User: The target is a DUF2147 domain-containing protein from Bacteroidota.

Target sequence: MKNLFLSFALLLIASFTYAQEIKGKWLTDDGEAIVEIYQSGDKFNGKIVWLKDANDAQGKPLTDQENPDKSKRSKPLIGLLMLTDFKQNNGKWEGGKIYDPSEGKTYKCTMWLENGKLKVRGYVGMFYQTQTWTRK

Starting binder: QRFRAFPQARELAAKVERSIALSEEALAELGDDPDPDAVEERRLLRSIVRVNRAGGDGEKADPDAREVKDRLMAR

Computed backbone of the complex, before any changes:
């Protein structure tokens, strides 16, 4: 009896800790990328750490070719800062941005956790679409 | 082959452009009509244009903008 109660209490503590943490590796909705979220001070950022199709037809790593800054266009997509400036506020990560290298464009973004999955909501004006990323 | 961080963004951008255009057309039709319903409708329409041009996030989206958007899209 005592061992069962202790195990149940430990599972509850672990569940709460897991539900509050977005740091780590996340597989994107379409399975095409893994993004690693990390914290620097009070801000959360994310970088691409894996791509399903990481190379072009010549076997060279994909680069940030659509970036509006020409000096950045030769940088590889792997290692690219994709999520920036999120702050945790009342169960959500807000005020941040998502960069889409296929367009060279940045969008306002909000994230939160539901059932251990990361909801990633991007905005264009008042309209939005939400992706669901899975912990890797 | 290109990775897409936000695949629906082009479709949403088209919705933004149409929403702004419809809102501005409706504002022009209302003019400066002092009727309370027209005053309220101009307020809502201006909110839609403001949010769409500012690129606001969902936490700060104007709730009045959703109401007017729903009426315009039902036409």

Model: All structures here, and all verdicts on binding, are computed rather than measured.

User: What do G55E, K60H and A65L do to the binder?

Model: They give a predicted gain and become the incumbent. In helix 3, Leu65 packs against target Met126, which alanine only grazed, and binder Ile48 joins it. Glu55 merely brushes target Lys108, and position 60 has no steady contact either way. Burying the methionine may help, but no swap is isolated.

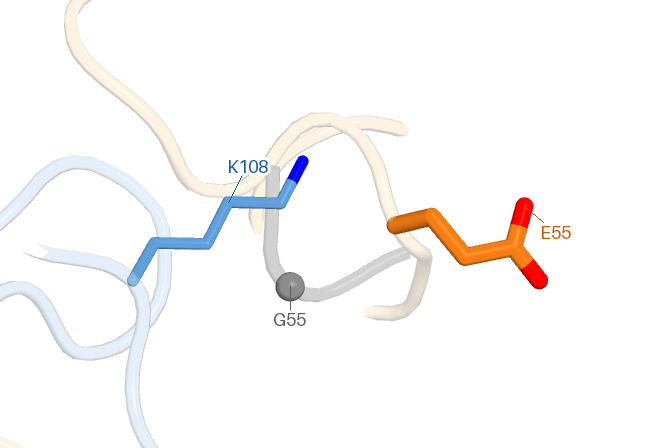
G55E near target Lys108, old binder overlaid on the new pose, with old side chains gray, new ones orange and target residues blue. Here and below, any dashes link polar atoms that lie close in one sampled model; only those that persist from model to model count as bonds in the text.

User: What about V16H with K69E?

Model: The pair is predicted to impair binding. His16 keeps valine's contacts with target Val124 and Phe127, and Glu69 keeps lysine's with Met126 and Phe127. These greasy partners may suit histidine or glutamate less well, though the contacts don't settle it.

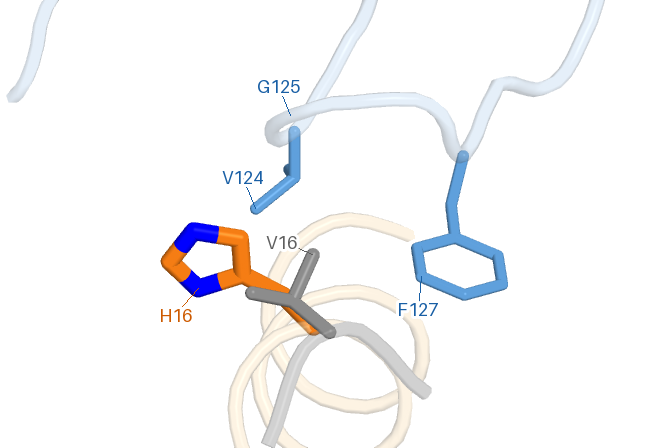
V16H beside target Val124, Gly125 and Phe127.

User: And E55N with E59D?

Model: Predicted binding holds level, so the incumbent stays. Asn55 only skims the target. The shorter Asp59 loses glutamate's hydrogen bond and packing with target Tyr123, suggesting those are dispensable.

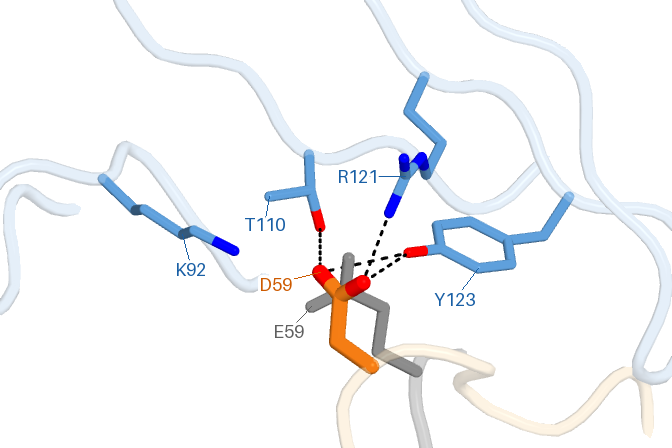
E59D near target Thr110, Arg121 and Tyr123.

User: How do D57Y and K69I fare?

Model: They score alongside the incumbent. Tyr57 loosens aspartate's contact with target Lys108, and Ile69 keeps Met126 but lets go of Phe127. Binder Arg66 picks up target Met126 and Tyr128, perhaps compensating.

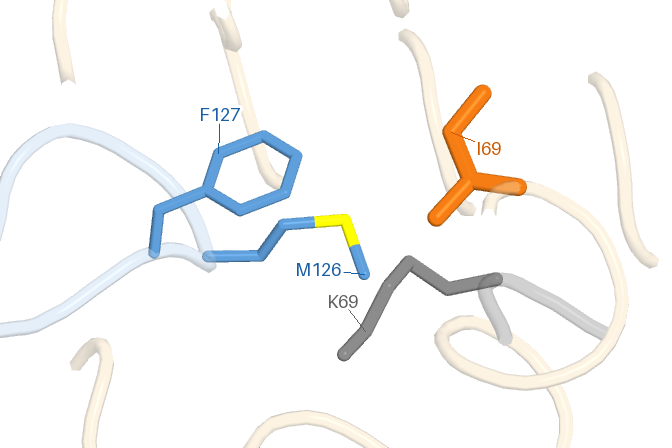
K69I beside target Met126 and Phe127.

User: Suppose we make A5K, V16L and G58M.

Model: That brings a large predicted loss, with no reliable pose. In the incumbent, Ala5 nestles against target Met82, Ile98 and Asp100, its backbone bonding to Asp100 and Gln131. Lysine might not fit there, but Leu16 beside target Val124 and Phe127, or Met58 replacing a flexible loop glycine, could also be responsible.

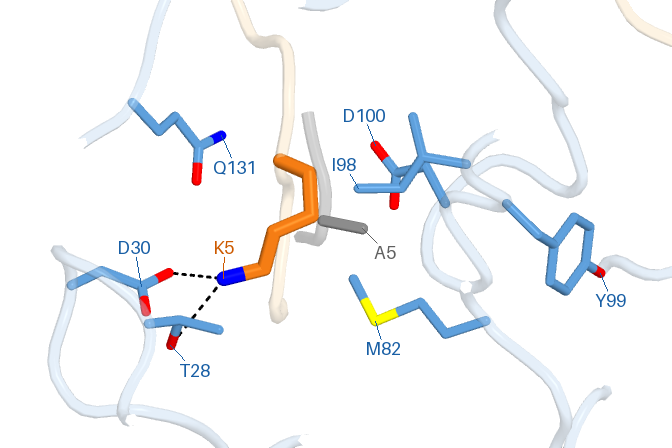
A5K with target Met82, Ile98, Asp100 and Gln131.

User: What happens with R4H and E59R?

Model: Expected binding is essentially unchanged. His4 rests on target Ser102, which arginine only brushed. Arg59 gives up target Tyr123 and sits near the like-charged Lys108, so this loop position seems to tolerate even charge reversal.

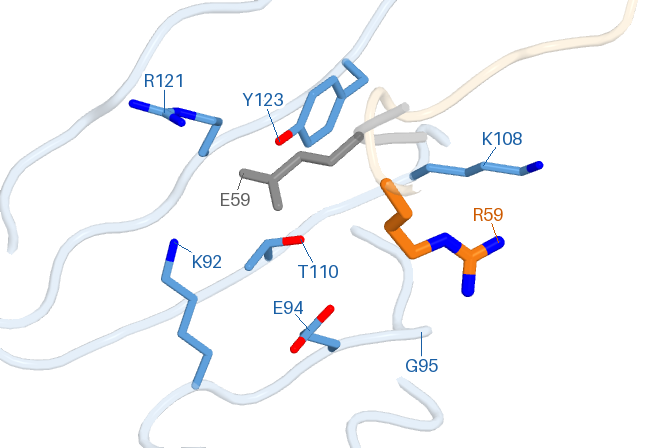
E59R near target Glu94, Lys108 and Tyr123.

User: Next come I48L, V51F and D64L.

Model: The variant ties with the incumbent. In the binder's helix 2, Leu48 and Phe51 still pack on target Met126, the ring also reaching Gly125. Position 64 remains off the interface. Extra hydrophobic bulk brings no evident benefit.

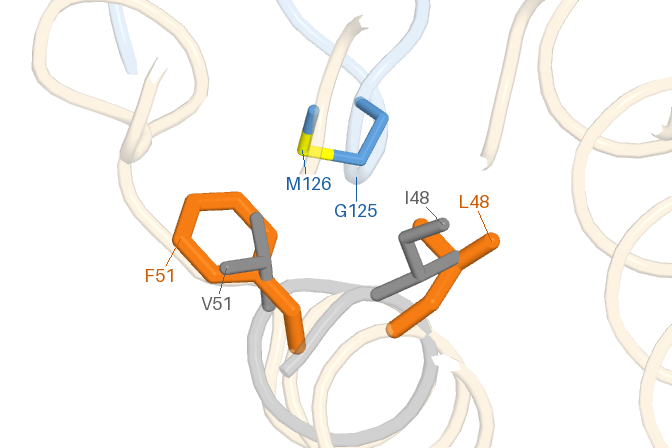
V51F and I48L beside target Gly125 and Met126.

User: What of Q8N with L65A?

Model: This is predicted to bind more tightly and takes over as incumbent. Asn8, in helix 1, adds a hydrogen bond to target Gln129, where glutamine only packed. The restored Ala65 hardly reaches target Met126, but binder Ala61 and Arg66 now pack there, and Arg66 bonds to its backbone. Either swap could be responsible; Leu65 is apparently not essential.

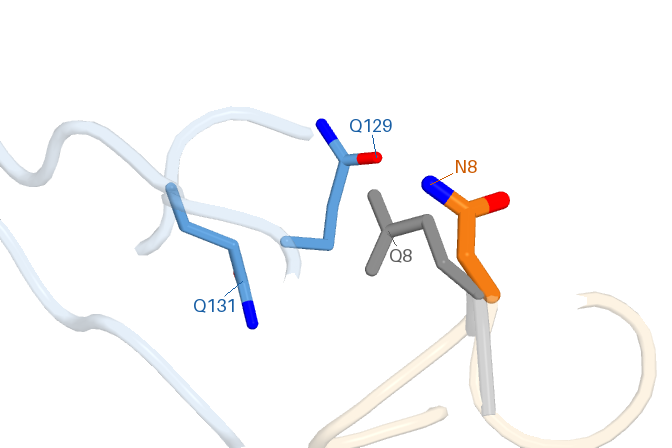
Q8N beside target Gln129 and Gln131.

User: How about A9S and I48L?

Model: They are expected to hurt. Ser9 adds a hydrogen bond to alanine's packing on target Tyr107, and Leu48 stays on Met126, but that methionine loses its bond from binder Arg66 and its packing with Lys69. Since I48L appeared earlier in a neutral variant, suspicion leans toward serine, whose hydroxyl may be costly to bury.

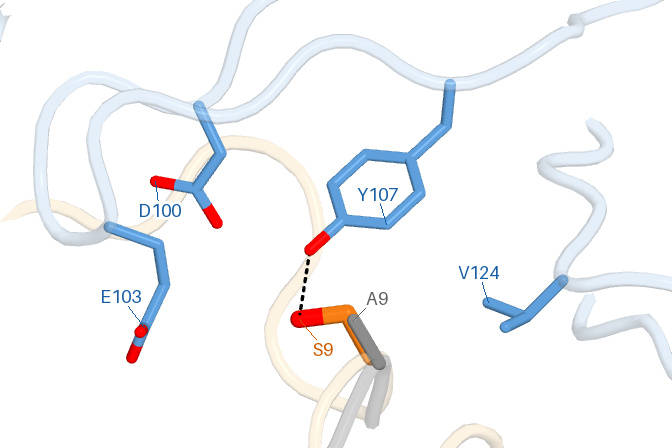
A9S near target Asp100, Tyr107 and Val124.

User: And F3R, R4A and N52D together?

Model: They score far below the incumbent. Phe3 fills a largely hydrophobic pocket including target Ala33, Ile48, Leu51, Met82 and Pro101; Arg3 abandons it for Asp30. Ala4 loses a salt bridge to target Glu103, while Asp52 keeps the bond to Met126's backbone but not the packing. The binder's Ala5 and Phe6 also lose contacts. The emptied pocket is a likely cause.

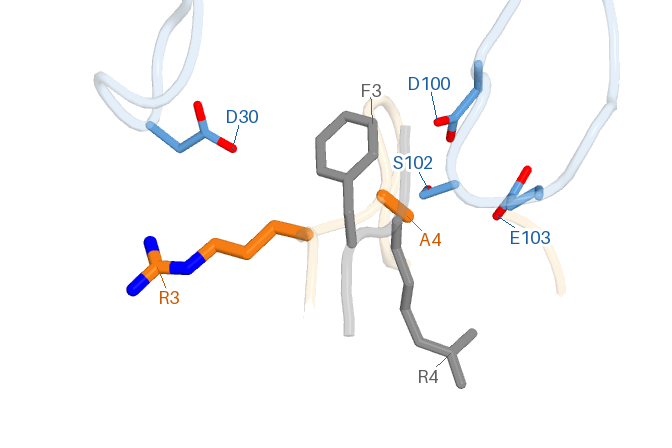
F3R and R4A near target Asp30, Ser102 and Glu103, old binder overlaid on the new pose.

User: What do N8F and K15L give?

Model: A large predicted loss. Phe8 packs on target Gln129 but cannot supply asparagine's side-chain hydrogen bond, while Leu15 lies on Phe127 as lysine did. Binder Arg4's salt bridge and Glu59's packing on target Tyr123 also vanish. Position 8 may dislike bulk, though Leu15 could share the blame.

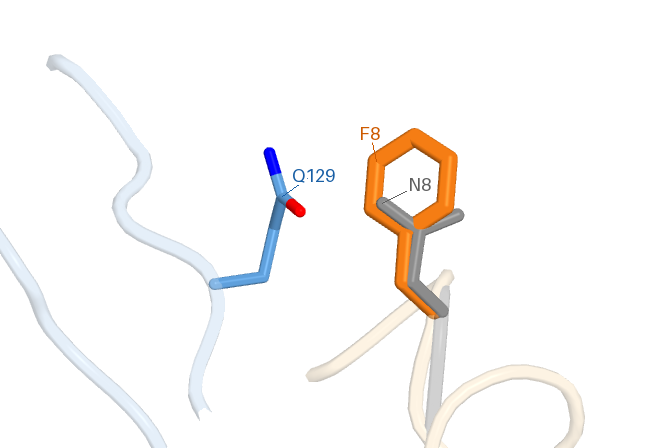
N8F beside target Gln129.

User: Consider F3I, G56W and R66V.

Model: Predicted binding barely moves. Ile3 covers less of the pocket, keeping target Leu51, Met82 and Pro101, and gains backbone bonding with Ser102. Trp56 packs on target Lys108, which glycine grazed, and Val66 retains Met126 packing without the hydrogen bond. Gains and losses may cancel.

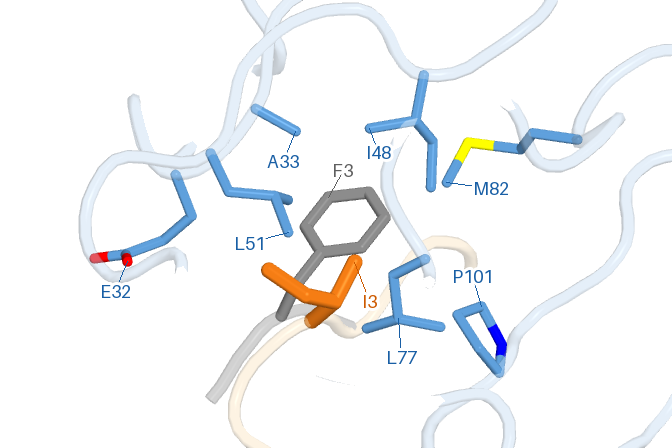
F3I with target Leu51, Met82 and Pro101.

User: What about F3T with S19M?

Model: This pair is predicted to bind much more weakly. Thr3 only skims the pocket, while Met19 stays on target Phe127 like serine. Binder Arg4 loses its salt bridge, and Asn8 now bonds to target Gln129 through its backbone. A small polar residue probably fills the pocket poorly, though Met19 is not cleared.

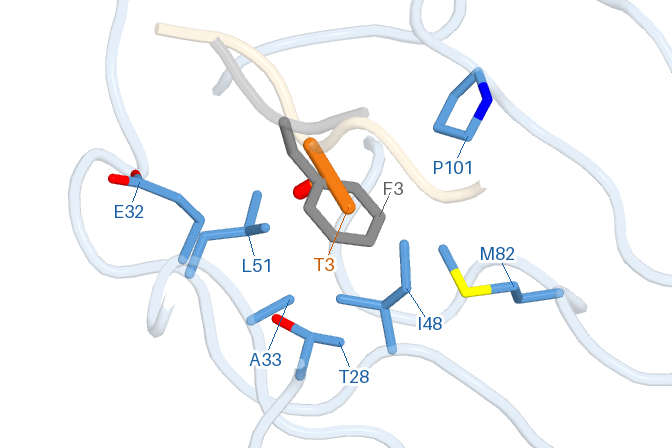
F3T with target Ile48, Leu51, Met82 and Pro101.

User: And A9I, L12Y and E55Q?

Model: They are predicted to impair binding severely, and no dependable pose emerges. The incumbent has Ala9 against target Tyr107, Leu12 against Val124, Phe127 and Tyr128, and Glu55's backbone bonded to Lys108. Enlarging both helix 1 residues may crowd that face, but this is conjecture.

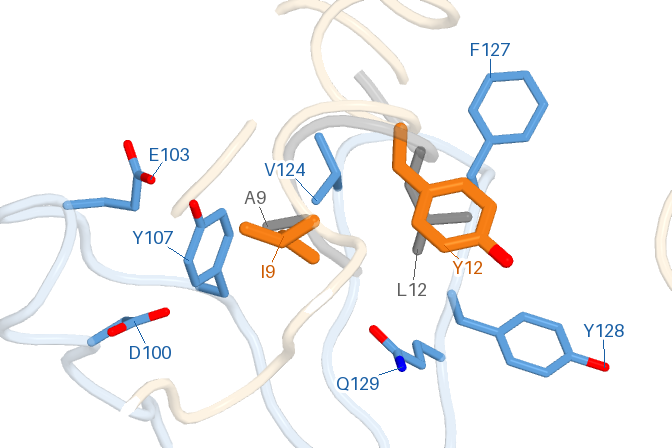
L12Y and A9I near target Tyr107, Val124, Phe127 and Tyr128.

User: How do R2N, R4P and S19N compare?

Model: They score well below the incumbent, a large drop. Both arginines lose salt bridges, to target Asp53 and Glu103 respectively. Asn2 moves to target Thr63, Leu77 and Ser102, Pro4 makes only glancing contact, and Asn19 remains on Phe127. Lost charge pairing, a proline-stiffened loop or the change at 19 could each contribute.

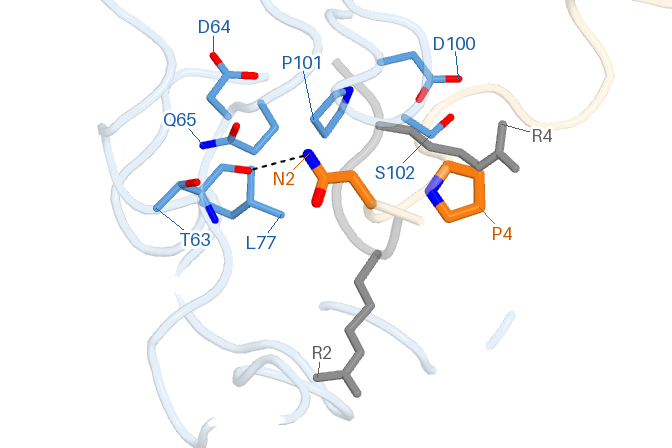
R2N and R4P near target Thr63, Leu77 and Ser102, old binder overlaid on the new pose.

User: What about F3V and V51T?

Model: The prediction is a draw. Val3 keeps only target Pro101 from the pocket but gains a backbone bond with Ser102, and Thr51 stays on Met126. New bonds from binder Glu59 and His60 to target Gly95 and Glu94 may compensate. Arg4's salt bridge goes here too, so its loss alone seems not to explain the earlier drops.

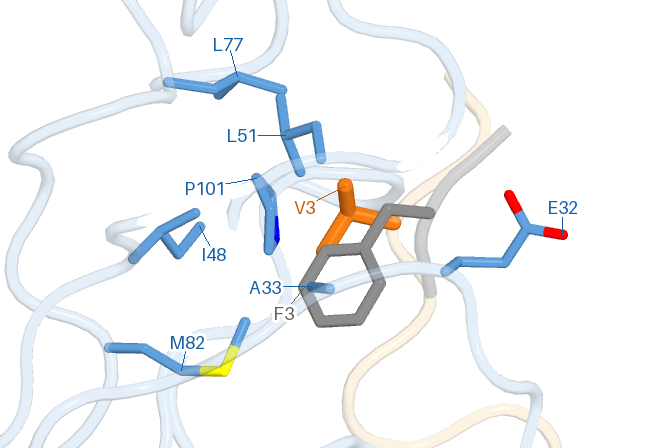
F3V with target Leu51, Met82 and Pro101.

User: Then N8G with R66Y?

Model: They are predicted to improve binding and become the incumbent. Gly8 bonds to target Gln129 through its backbone, needing no side chain. Tyr66 packs on target Met126, a favorable kind of aromatic and sulfur pairing, though arginine's hydrogen bond and binder Ala61's contact are lost. Binder Glu59 and His60 bond to target Gly95 and Glu94. Neither swap can be credited alone.

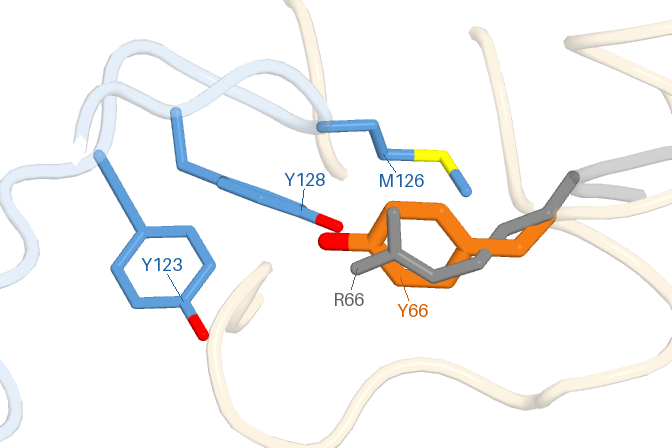
R66Y near target Tyr123, Met126 and Tyr128.

User: What do R4Y and F6Y do?

Model: They are expected to hurt badly. Tyr4 settles on target Ser102, which arginine brushed. Tyr6 adds bonds to the backbones of target Gly122 and Gln129, but loses phenylalanine's packing on Tyr123 and Val124, and binder Gly8's bond to Gln129 disappears. The hydroxyl may displace the ring, though Tyr4's share is unknown.

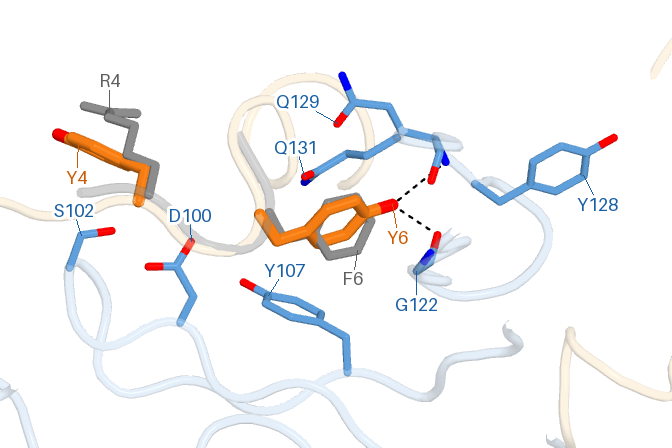
F6Y and R4Y near target Ser102, Tyr107, Gly122 and Gln129.

User: Which design comes out best?

Model: The N8G and R66Y variant, which differs from the start by Q8G, G55E, K60H and R66Y. It scores far above the starting binder, with a confidently predicted interface.

Its sequence: QRFRAFPGARELAAKVERSIALSEEALAELGDDPDPDAVEERRLLRSIVRVNRAEGDGEHADPDAYEVKDRLMAR

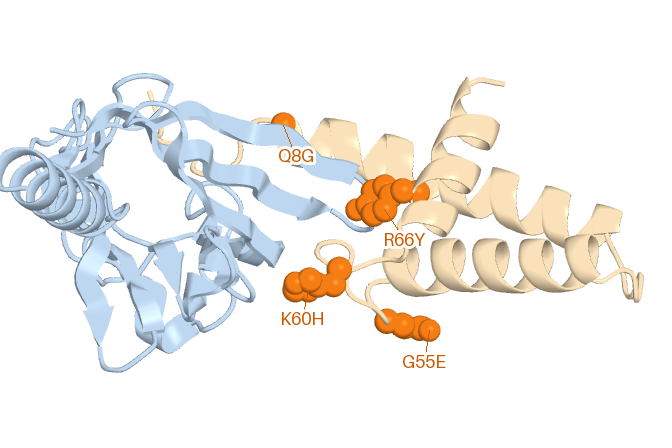
The final complex, target pale blue and binder pale orange, with side chains that differ from the start as orange spheres.

User: So what does this target want from a binder?

Model: Swaps came in groups, so single-position lessons are inferences. The predictions favor a nonpolar residue at binder position 3 for the pocket around target Leu51, Met82 and Pro101: phenylalanine fills it, and isoleucine or valine seem tolerated. They favor Ala5 and Phe6, with backbones bonded to target Asp100, and a small residue at 8 bonding to Gln129.

Along helix 1, they favor Ala9 on target Tyr107 and aliphatic Leu12 and Val16 on Val124 and Phe127. Target Met126 is best surrounded by binder Ile48, Val51, Asn52, Tyr66 and Lys69, with 52 and 69 bonding to its backbone. Loop positions 55 to 59 look more forgiving.

They disfavor arginine or threonine at 3, bulk at 5, 8, 9 or 12, and added polar groups at 6, 9 or 16, where even a new hydrogen bond need not improve predicted binding.